# A nanobody at the surface of flavin reductase

The surface of flavin reductase covered by this nanobody is assembled from helices, strands and loops. In the starting design, the binder's CDR3 loop reaches across several strands and an N-terminal helix, CDR2 lies against a short stretch bearing arginine and phenylalanine, and the framework meets a nonpolar helical patch and an arginine-rich loop.

Target sequence: MAVSISSFTEAMSRVPAPVTVATTVTPDGRAWGFTASSFCSLSLRPPLILLCLAKEAESHLAFTRAGSFLINVLAAEHAPVALHFARRSHRKVATSGFVPCEKGLPGLPEATARVACSTHSVVAGGDHSIIVGLVESTYVSDRIPLSYCDRAFARPTPLGPDDAGPRKEHDDPHSQGTADLARRDRLRSR

Starting nanobody: AVQLQASGGGFVQPGGSLRLSCAASGFTSSLTVMGWFRQAPGKEREFVSAIFLRSGSTYYADSVKGRFTISRDNSKNTVYLQMNSLRAEDTATYYCAALDLPSQLDESKEYWGQGTQVTVSS

The predicted pose of the binder on its target:
Amino acid sequence: MAVSISSFTEAMSRVPAPVTVATTVTPDGRAWGFTASSFCSLSLRPPLILLCLAKEAESHLAFTRAGSFLINVLAAEHAPVALHFARRSHRKVATSGFVPCEKGLPGLPEATARVACSTHSVVAGGDHSIIVGLVESTYVSDRIPLSYCDRAFARPTPLGPDDAGPRKEHDDPHSQGTADLARRDRLRSR
Amino acid sequence: AVQLQASGGGFVQPGGSLRLSCAASGFTSSLTVMGWFRQAPGKEREFVSAIFLRSGSTYYADSVKGRFTISRDNSKNTVYLQMNSLRAEDTATYYCAALDLPSQLDESKEYWGQGTQVTVSS
């Protein structure tokens, strides 16, 4: 009775999502990382987040055994970083330009945000594991975040002052630029 | 059976131009992203450029922005990299790559072509 996979993936492709890179270090000292768009706030008290990782991913065991991990929320200019970490290469972290950040974990200094976690729980979810993290520290910047929607990278853009409904019902002679509303769009200064 | 065939490399003087091409074949599903990586001797392979095949959105490494342009031919599953204002540091083997990115980002299967050599020297 479940929907077809093709219908499901088509619908999910229309949902705008964050773009993150999660990193960890396993007890043997190896660094691991993967690109994910499943990052989600879960709880305030205590402060929890989650992300999902395919059980067949090469990094799955690393993250499910990890005691801690770092979430790097990518900025709009970081599409190449997202593509780099979407690969299955075992040298992704070493060739990424990532440096030690919170908890000594590989991180991106220019991220929109970093969210440092201890692993709170790991829950099975079909063909993925849900990794729940307790947030122990954060870094936040004002860089515009990267999003993923319609199977393409995008940047969020505030709505403009003229996003009113259809103008055609009003024969408004000033609807073009004669009464140019101020371009001081503070919604774009995020 | 997935194959990526890269071509168009060569020797060029600084400031010159080259155009690489990469043709994809053997895919049973639509690819979502194709692009280029490069590897100089003794260095790690690095991202150069990518294009999303459906939307046409393009992405570039900072080191090549304004000099390189990626494009696609919708009818042939082929991408091109126009490389202008070439510099000695662009000397590398250039590899075409493809990814089938899912609707929700995760680790993805990647495909690689044979490299094509680009040499920039006076």

All structures and binding effects here are model predictions, not experimental findings. Residues are numbered sequentially along each chain, without an antibody numbering scheme. Each trial makes a substitution in the parent sequence, meaning the best binder so far.

## CDR3 and the contacts around the helical patch

Predicted binding remains comparable after the substitution of leucine 105 to glutamine. The leucine rests against target Val19, Thr35, Ala36, Ser37 and Tyr148 and hydrogen-bonds to Ser37 through its backbone, whereas glutamine lies against target His128. The backbone of binder Ser103 picks up a bond to target Ser37, which may offset the loss. The parent sequence stays unchanged.

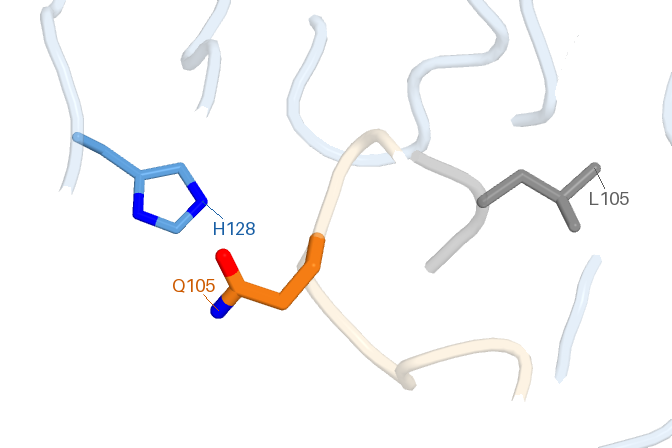
Leucine 105 to glutamine near target His128, with the old binder laid onto the new pose, the old side chain gray, the new one orange and the target blue. Throughout, dashed lines are the polar contacts of just the one model drawn; the text follows the consensus of the predictions, so the two can differ.

Changing valine 33 to phenylalanine, in CDR1, renders the binder less potent in the model. Valine only grazes target Leu83, and the variant has no reliable pose. There may be too little room for a ring, but no contacts are available to confirm this. Valine stays.

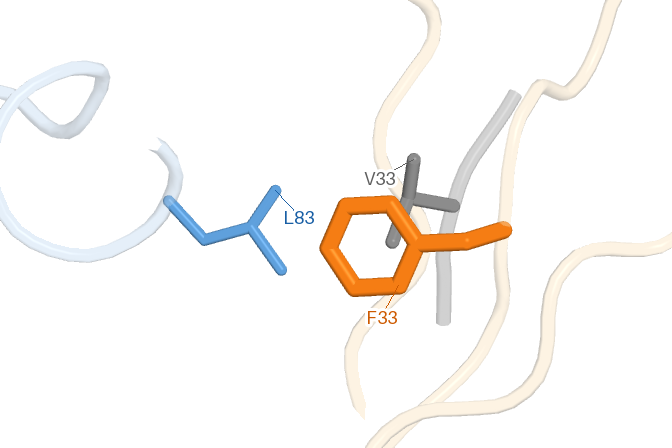
Valine 33 to phenylalanine, beside target Leu83.

The variant taking glutamate 110 to tryptophan is predicted to bind as effectively as the parent sequence. Glutamate forms a salt bridge with target Arg87 and a hydrogen bond to the backbone of target Arg88. Tryptophan gives these up but still lies against Arg87 and reaches target Leu83, while the backbone of binder Arg45 bonds to Arg87. The trade appears even, and glutamate is retained.

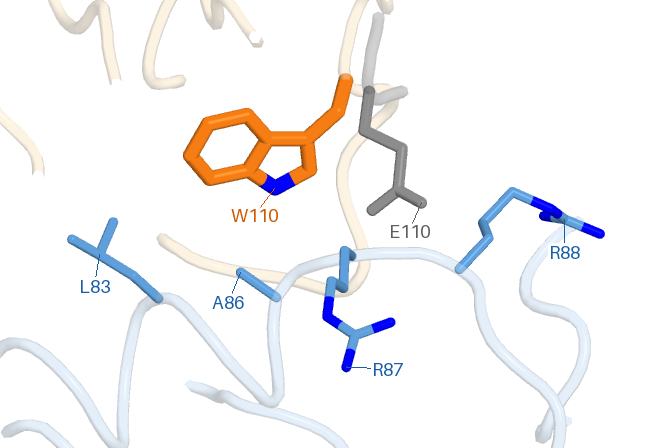
Glutamate 110 to tryptophan, with target Leu83, Ala86, Arg87 and Arg88.

## The CDR2 edge and the acidic pair in CDR3

Modelled binding deteriorates after the substitution of serine 55 to tryptophan. Serine makes only glancing contact with target Ala152, and the variant cannot be placed with confidence. A lightly engaged residue, it seems, need not have usable space around it. Serine stays.

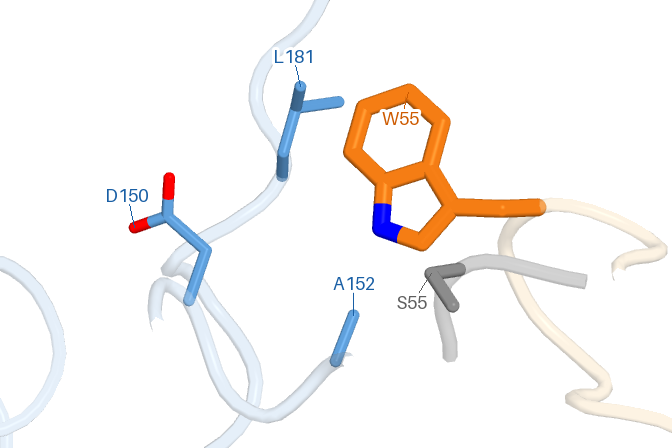
Serine 55 to tryptophan, with target Asp150, Ala152 and Leu181.

Changing glutamate 107 to glycine leaves the binder neither more nor less potent in prediction. Glutamate touches target Ala57, hydrogen-bonds to target Ser59 and the Glu58 backbone, and pairs with target Lys92. Glycine holds no lasting contact, and binder backbone bonds to target Ser37 and Ala86 also go, though binder Asp106 gains contact with target Phe34. The contacts do not readily explain this tolerance. The substitution is not adopted.

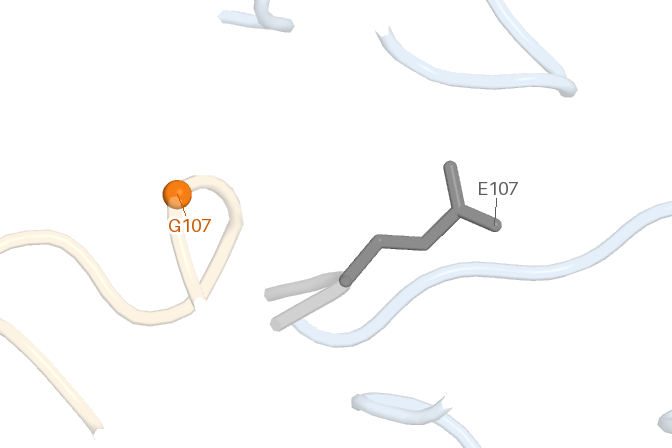
Glutamate 107 to glycine, with the old binder laid onto the new pose and no target residue near enough to draw.

The variant taking serine 55 to leucine is a weaker predicted binder than the parent sequence. Serine's light touch on target Ala152 again gives way to an uncertain pose. Both leucine and tryptophan are larger and more hydrophobic than serine, so either property could be responsible. Serine remains.

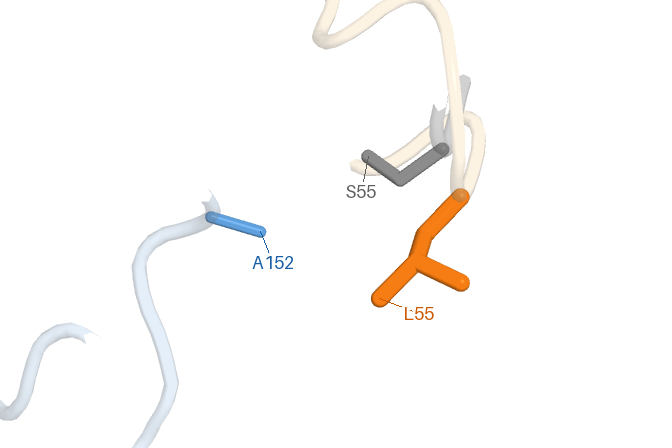
Serine 55 to leucine, beside target Ala152.

Computed binding deteriorates after the substitution of aspartate 106 to phenylalanine. Aspartate hydrogen-bonds to target His128 and the backbone of target Ala54. A phenyl ring cannot replace those bonds, which may be why no dependable pose emerges. Aspartate is kept.

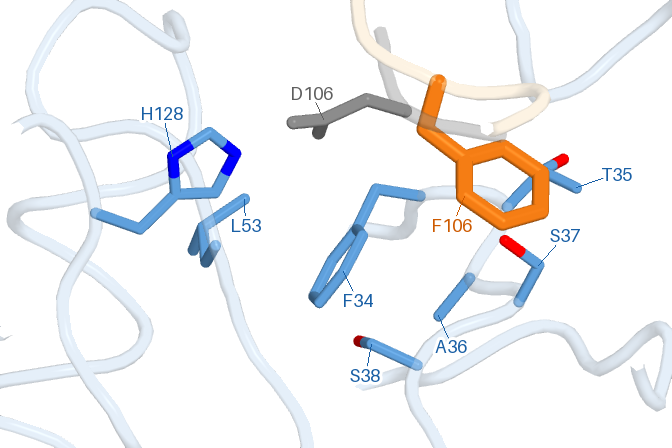
Aspartate 106 to phenylalanine, with target Phe34 through Ser38, Leu53 and His128.

## Packing and hydrogen bonds near target Ser37 and Phe153

Changing serine 103 to leucine renders the binder more potent in the model. Serine contacts target Thr9, Met12 and Ser13. Leucine keeps the latter two and offers the methionine a larger nonpolar surface. Backbone bonding to target Ser37 moves from binder Leu105 to Leu103 and Gln104, binder Asp106 meets target Phe34, and binder Glu107 loses its salt bridge to target Lys92. The gain may come from hydrophobic packing, the reseated loop or both. Leu103 enters the parent sequence.

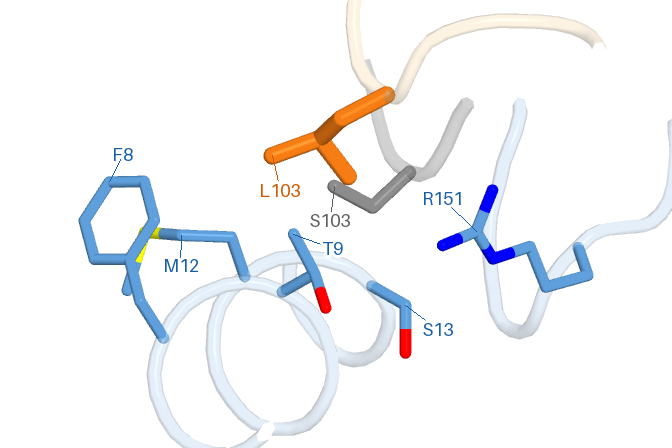
Serine 103 to leucine, with target Phe8, Thr9, Met12, Ser13 and Arg151.

Against this new parent sequence, the variant taking phenylalanine 52 to glutamine is a weaker predicted binder. The ring lies against target Arg151 and Phe153, while glutamine contacts target Ala152 and Phe153 and bonds to the latter's backbone. Contacts grow at target Pro80 and Leu83, but binder Tyr59 leaves Phe153 and CDR3 loses backbone bonds to target Ser37. Aromatic packing seems worth more here than the added hydrogen bond, and phenylalanine stays.

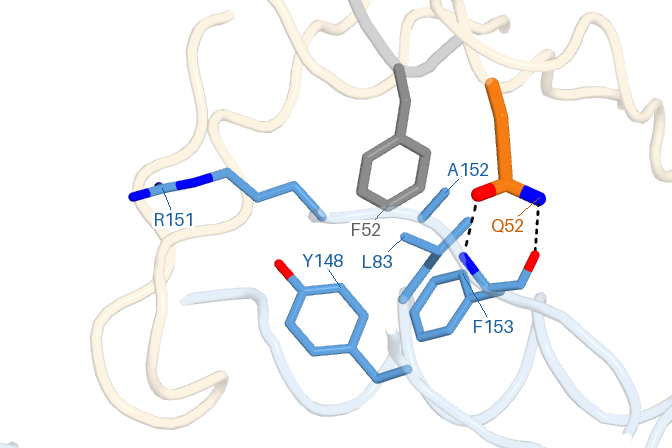
Phenylalanine 52 to glutamine, with target Leu83, Tyr148, Arg151, Ala152 and Phe153.

Predicted binding deteriorates after the substitution of leucine 105 to serine. Leucine nestles against target Val19, Thr35, Ser37 and Tyr148, but serine merely brushes target Ala54 and His128. The pose shifts, and binder Leu103 loses target Met12. Since glutamine is tolerated here in the starting design, lost bulk may matter more than added polarity, although the parent sequences differ. Leucine is retained.

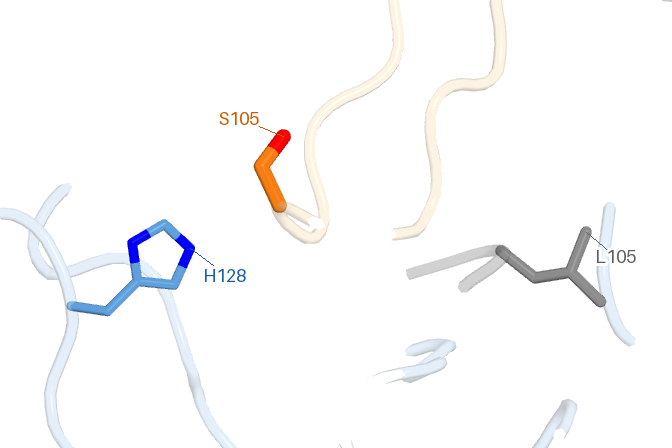
Leucine 105 to serine near target His128, with the old binder laid onto the new pose.

Changing glutamine 104 to asparagine makes the binder more potent in prediction. The backbone bonds to target Ser37 persist, and asparagine adds a hydrogen bond to target His128. Shortening the side chain by a methylene plausibly puts the same amide group in a better place. In CDR2, binder Ser55 also gains a bond to the backbone of target Arg151. Asn104 is carried forward with Leu103.

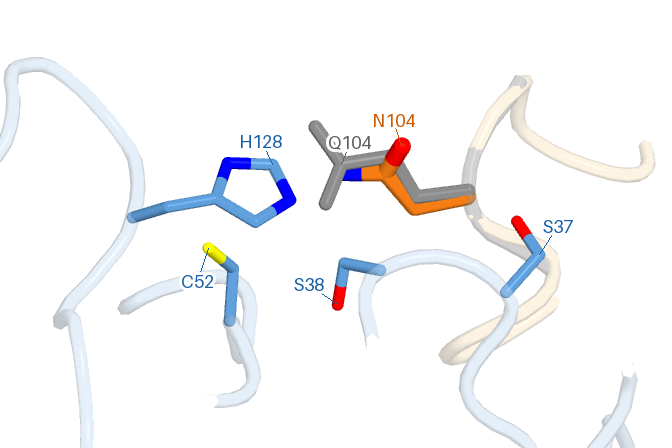
Glutamine 104 to asparagine, with target Ser37, Ser38, Cys52 and His128.

## Polar contacts of CDR3 and the face of CDR2

The variant taking aspartate 106 to proline is predicted to bind far more weakly than the parent sequence. Aspartate now touches target Phe34 as well as bonding to target Ala54 and His128, and the variant has no trustworthy pose. Proline removes the carboxylate and restricts the backbone, either of which could unsettle the loop. Aspartate stays.

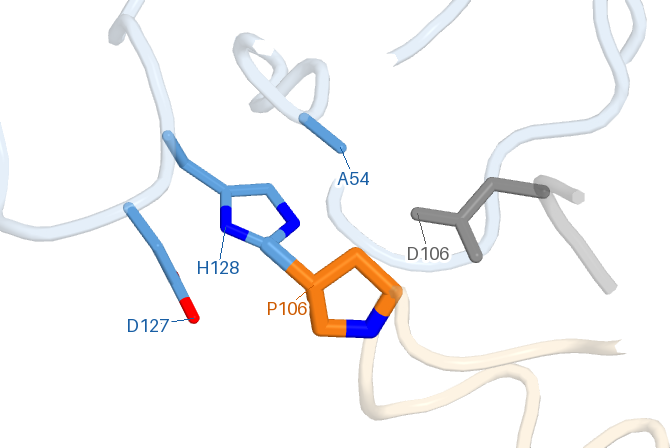
Aspartate 106 to proline near target Ala54, Asp127 and His128, with the old binder laid onto the new pose.

When glutamate 107 to glycine is tried in the current parent sequence, modelled binding deteriorates sharply. Glutamate still contacts target Ala57 and the Glu58 backbone, and despite sitting near Glu58's like charge, it now packs and forms a salt bridge with target Arg88. Glycine only skims target Ala86, and binder Ser55 loses its bond to target Arg151. The same substitution is neutral in the starting design, so the rearranged loop may depend more on this side chain. Glutamate is kept.

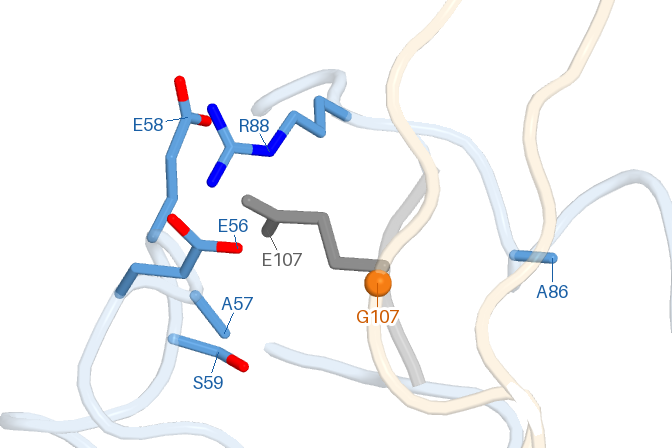
Glutamate 107 to glycine, with target Glu56 through Ser59, Ala86 and Arg88.

Changing serine 55 to glutamate renders the binder less potent in the model. Serine's bond to the backbone of target Arg151 is replaced by contact with target Ala152, and binder Tyr59 loses its bond to the target Phe153 backbone. With charged, aliphatic and aromatic replacements all faring worse, size is the simplest shared explanation. Serine remains.

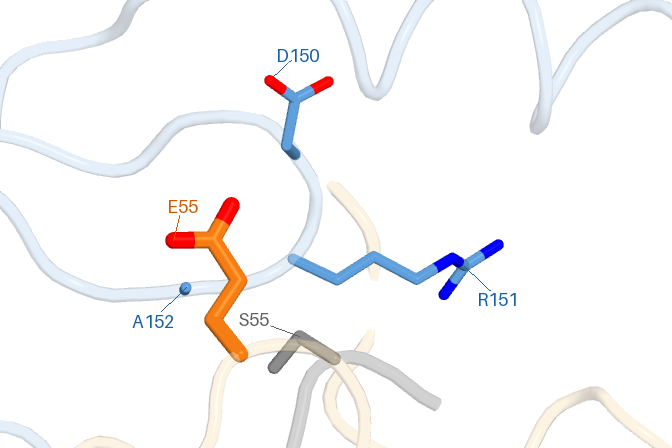
Serine 55 to glutamate, with target Asp150, Arg151 and Ala152.

The variant taking tyrosine 59 to isoleucine is a stronger predicted binder than the parent sequence. Both residues contact target Ala79 and Phe153. Isoleucine gives up tyrosine's hydrogen bond to the Phe153 backbone but adds target Pro80 and Leu83, while binder Ser57 meets target Ala152. A branched hydrocarbon probably fits this nonpolar patch better. Ile59 joins the parent sequence.

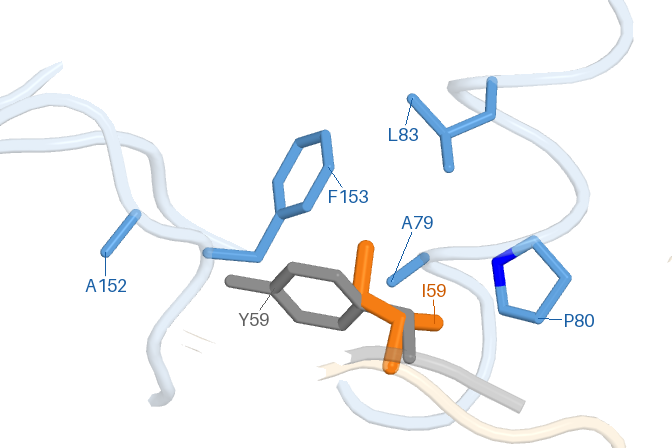
Tyrosine 59 to isoleucine, with target Ala79, Pro80, Leu83, Ala152 and Phe153.

## CDR3 from target His128 to the N-terminal helix

Computed binding deteriorates greatly after the substitution of aspartate 106 to serine. Contacts with target Phe34, Ala54 and His128 give way to a backbone bond with target Thr35, and binder Ser55 and Ser57 lose contacts too. Even a small polar residue falls short, suggesting that the carboxylate's reach and hydrogen bonding are what matter. Aspartate is retained.

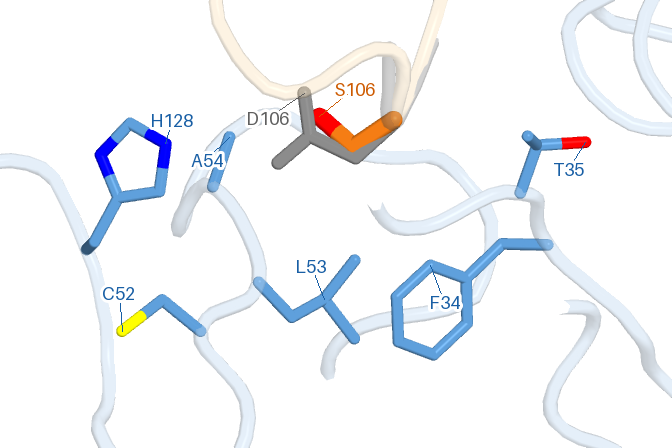
Aspartate 106 to serine, with target Phe34, Thr35, Cys52, Leu53, Ala54 and His128.

Changing glutamate 107 to phenylalanine makes the binder less potent in prediction. The ring settles against target Ala54, Glu56 and Ala57 but forfeits the salt bridge to target Arg88 and the bond to target Glu58. Packing may partly compensate, which would fit a smaller penalty than glycine's in the preceding parent sequence. Glutamate stays.

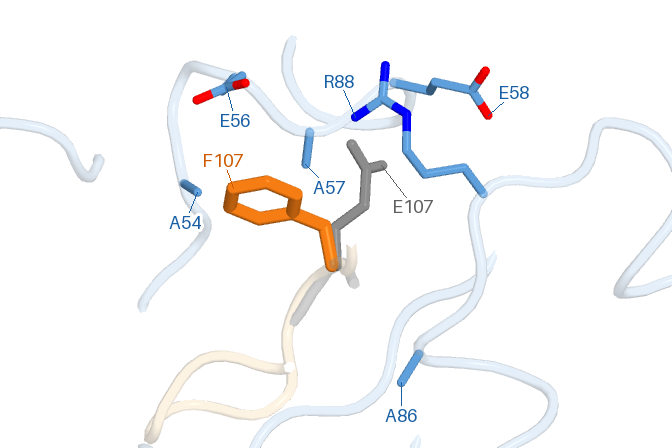
Glutamate 107 to phenylalanine, with target Ala54, Glu56, Ala57, Glu58, Ala86 and Arg88.

The variant taking leucine 103 to proline is a weaker predicted binder than the parent sequence. Proline preserves the contact with target Met12 and the backbone bond to target Ser37, and adds target Thr9 and Ser13, so the local contacts do not explain the result. Its rigidity may alter how the whole binder sits: amid gains elsewhere, binder Phe52, Ser55 and Ser57 lose their respective contacts with target Tyr148, Arg151 and Ala152. Leucine is kept.

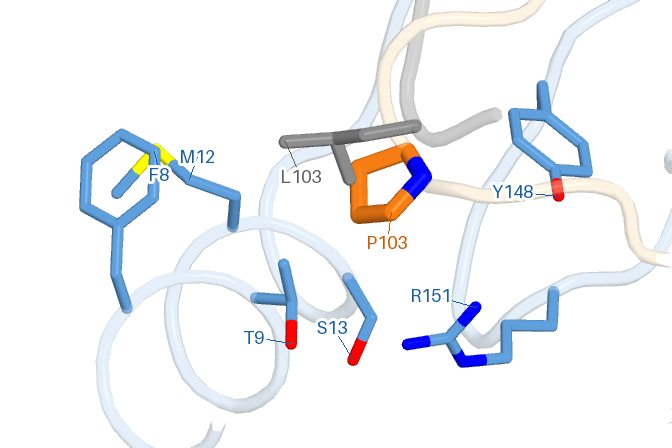
Leucine 103 to proline, with target Phe8, Thr9, Met12, Ser13, Tyr148 and Arg151.

## The whole interface

The best design combines serine 103 to leucine, glutamine 104 to asparagine and tyrosine 59 to isoleucine. It is predicted to bind far better than the starting nanobody, and its interface is modelled with confidence.

Final nanobody: AVQLQASGGGFVQPGGSLRLSCAASGFTSSLTVMGWFRQAPGKEREFVSAIFLRSGSTIYADSVKGRFTISRDNSKNTVYLQMNSLRAEDTATYYCAALDLPLNLDESKEYWGQGTQVTVSS

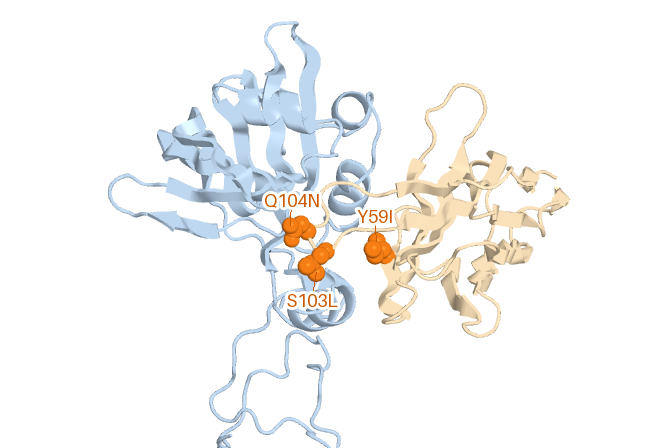
The final complex, with the target pale blue, the binder pale orange and the side chains that differ from the start as orange spheres.

The predictions favor a CDR3 whose backbone bonds to target Ser37, with leucine at 103 against target Met12, a short amide at 104 for target His128, and a side chain of about leucine's size at 105. They most strongly favor keeping binder Asp106 for target Ala54 and His128, along with binder Glu107 once it pairs with target Arg88.

In CDR2, they favor an aromatic ring at 52, a small serine at 55 and a branched nonpolar residue at 59 facing target Ala79, Pro80, Leu83 and Phe153. Binder position 110 accepts glutamate or tryptophan, at least in the starting design. Binder Glu44 and Phe47 supply framework contacts that no trial tests.

The predictions disfavor added bulk at binder positions 33 and 55, serine at 105, proline at 103, and loss of the acidic pair at 106 and 107. They also suggest retesting a tolerated substitution whenever its neighbors change.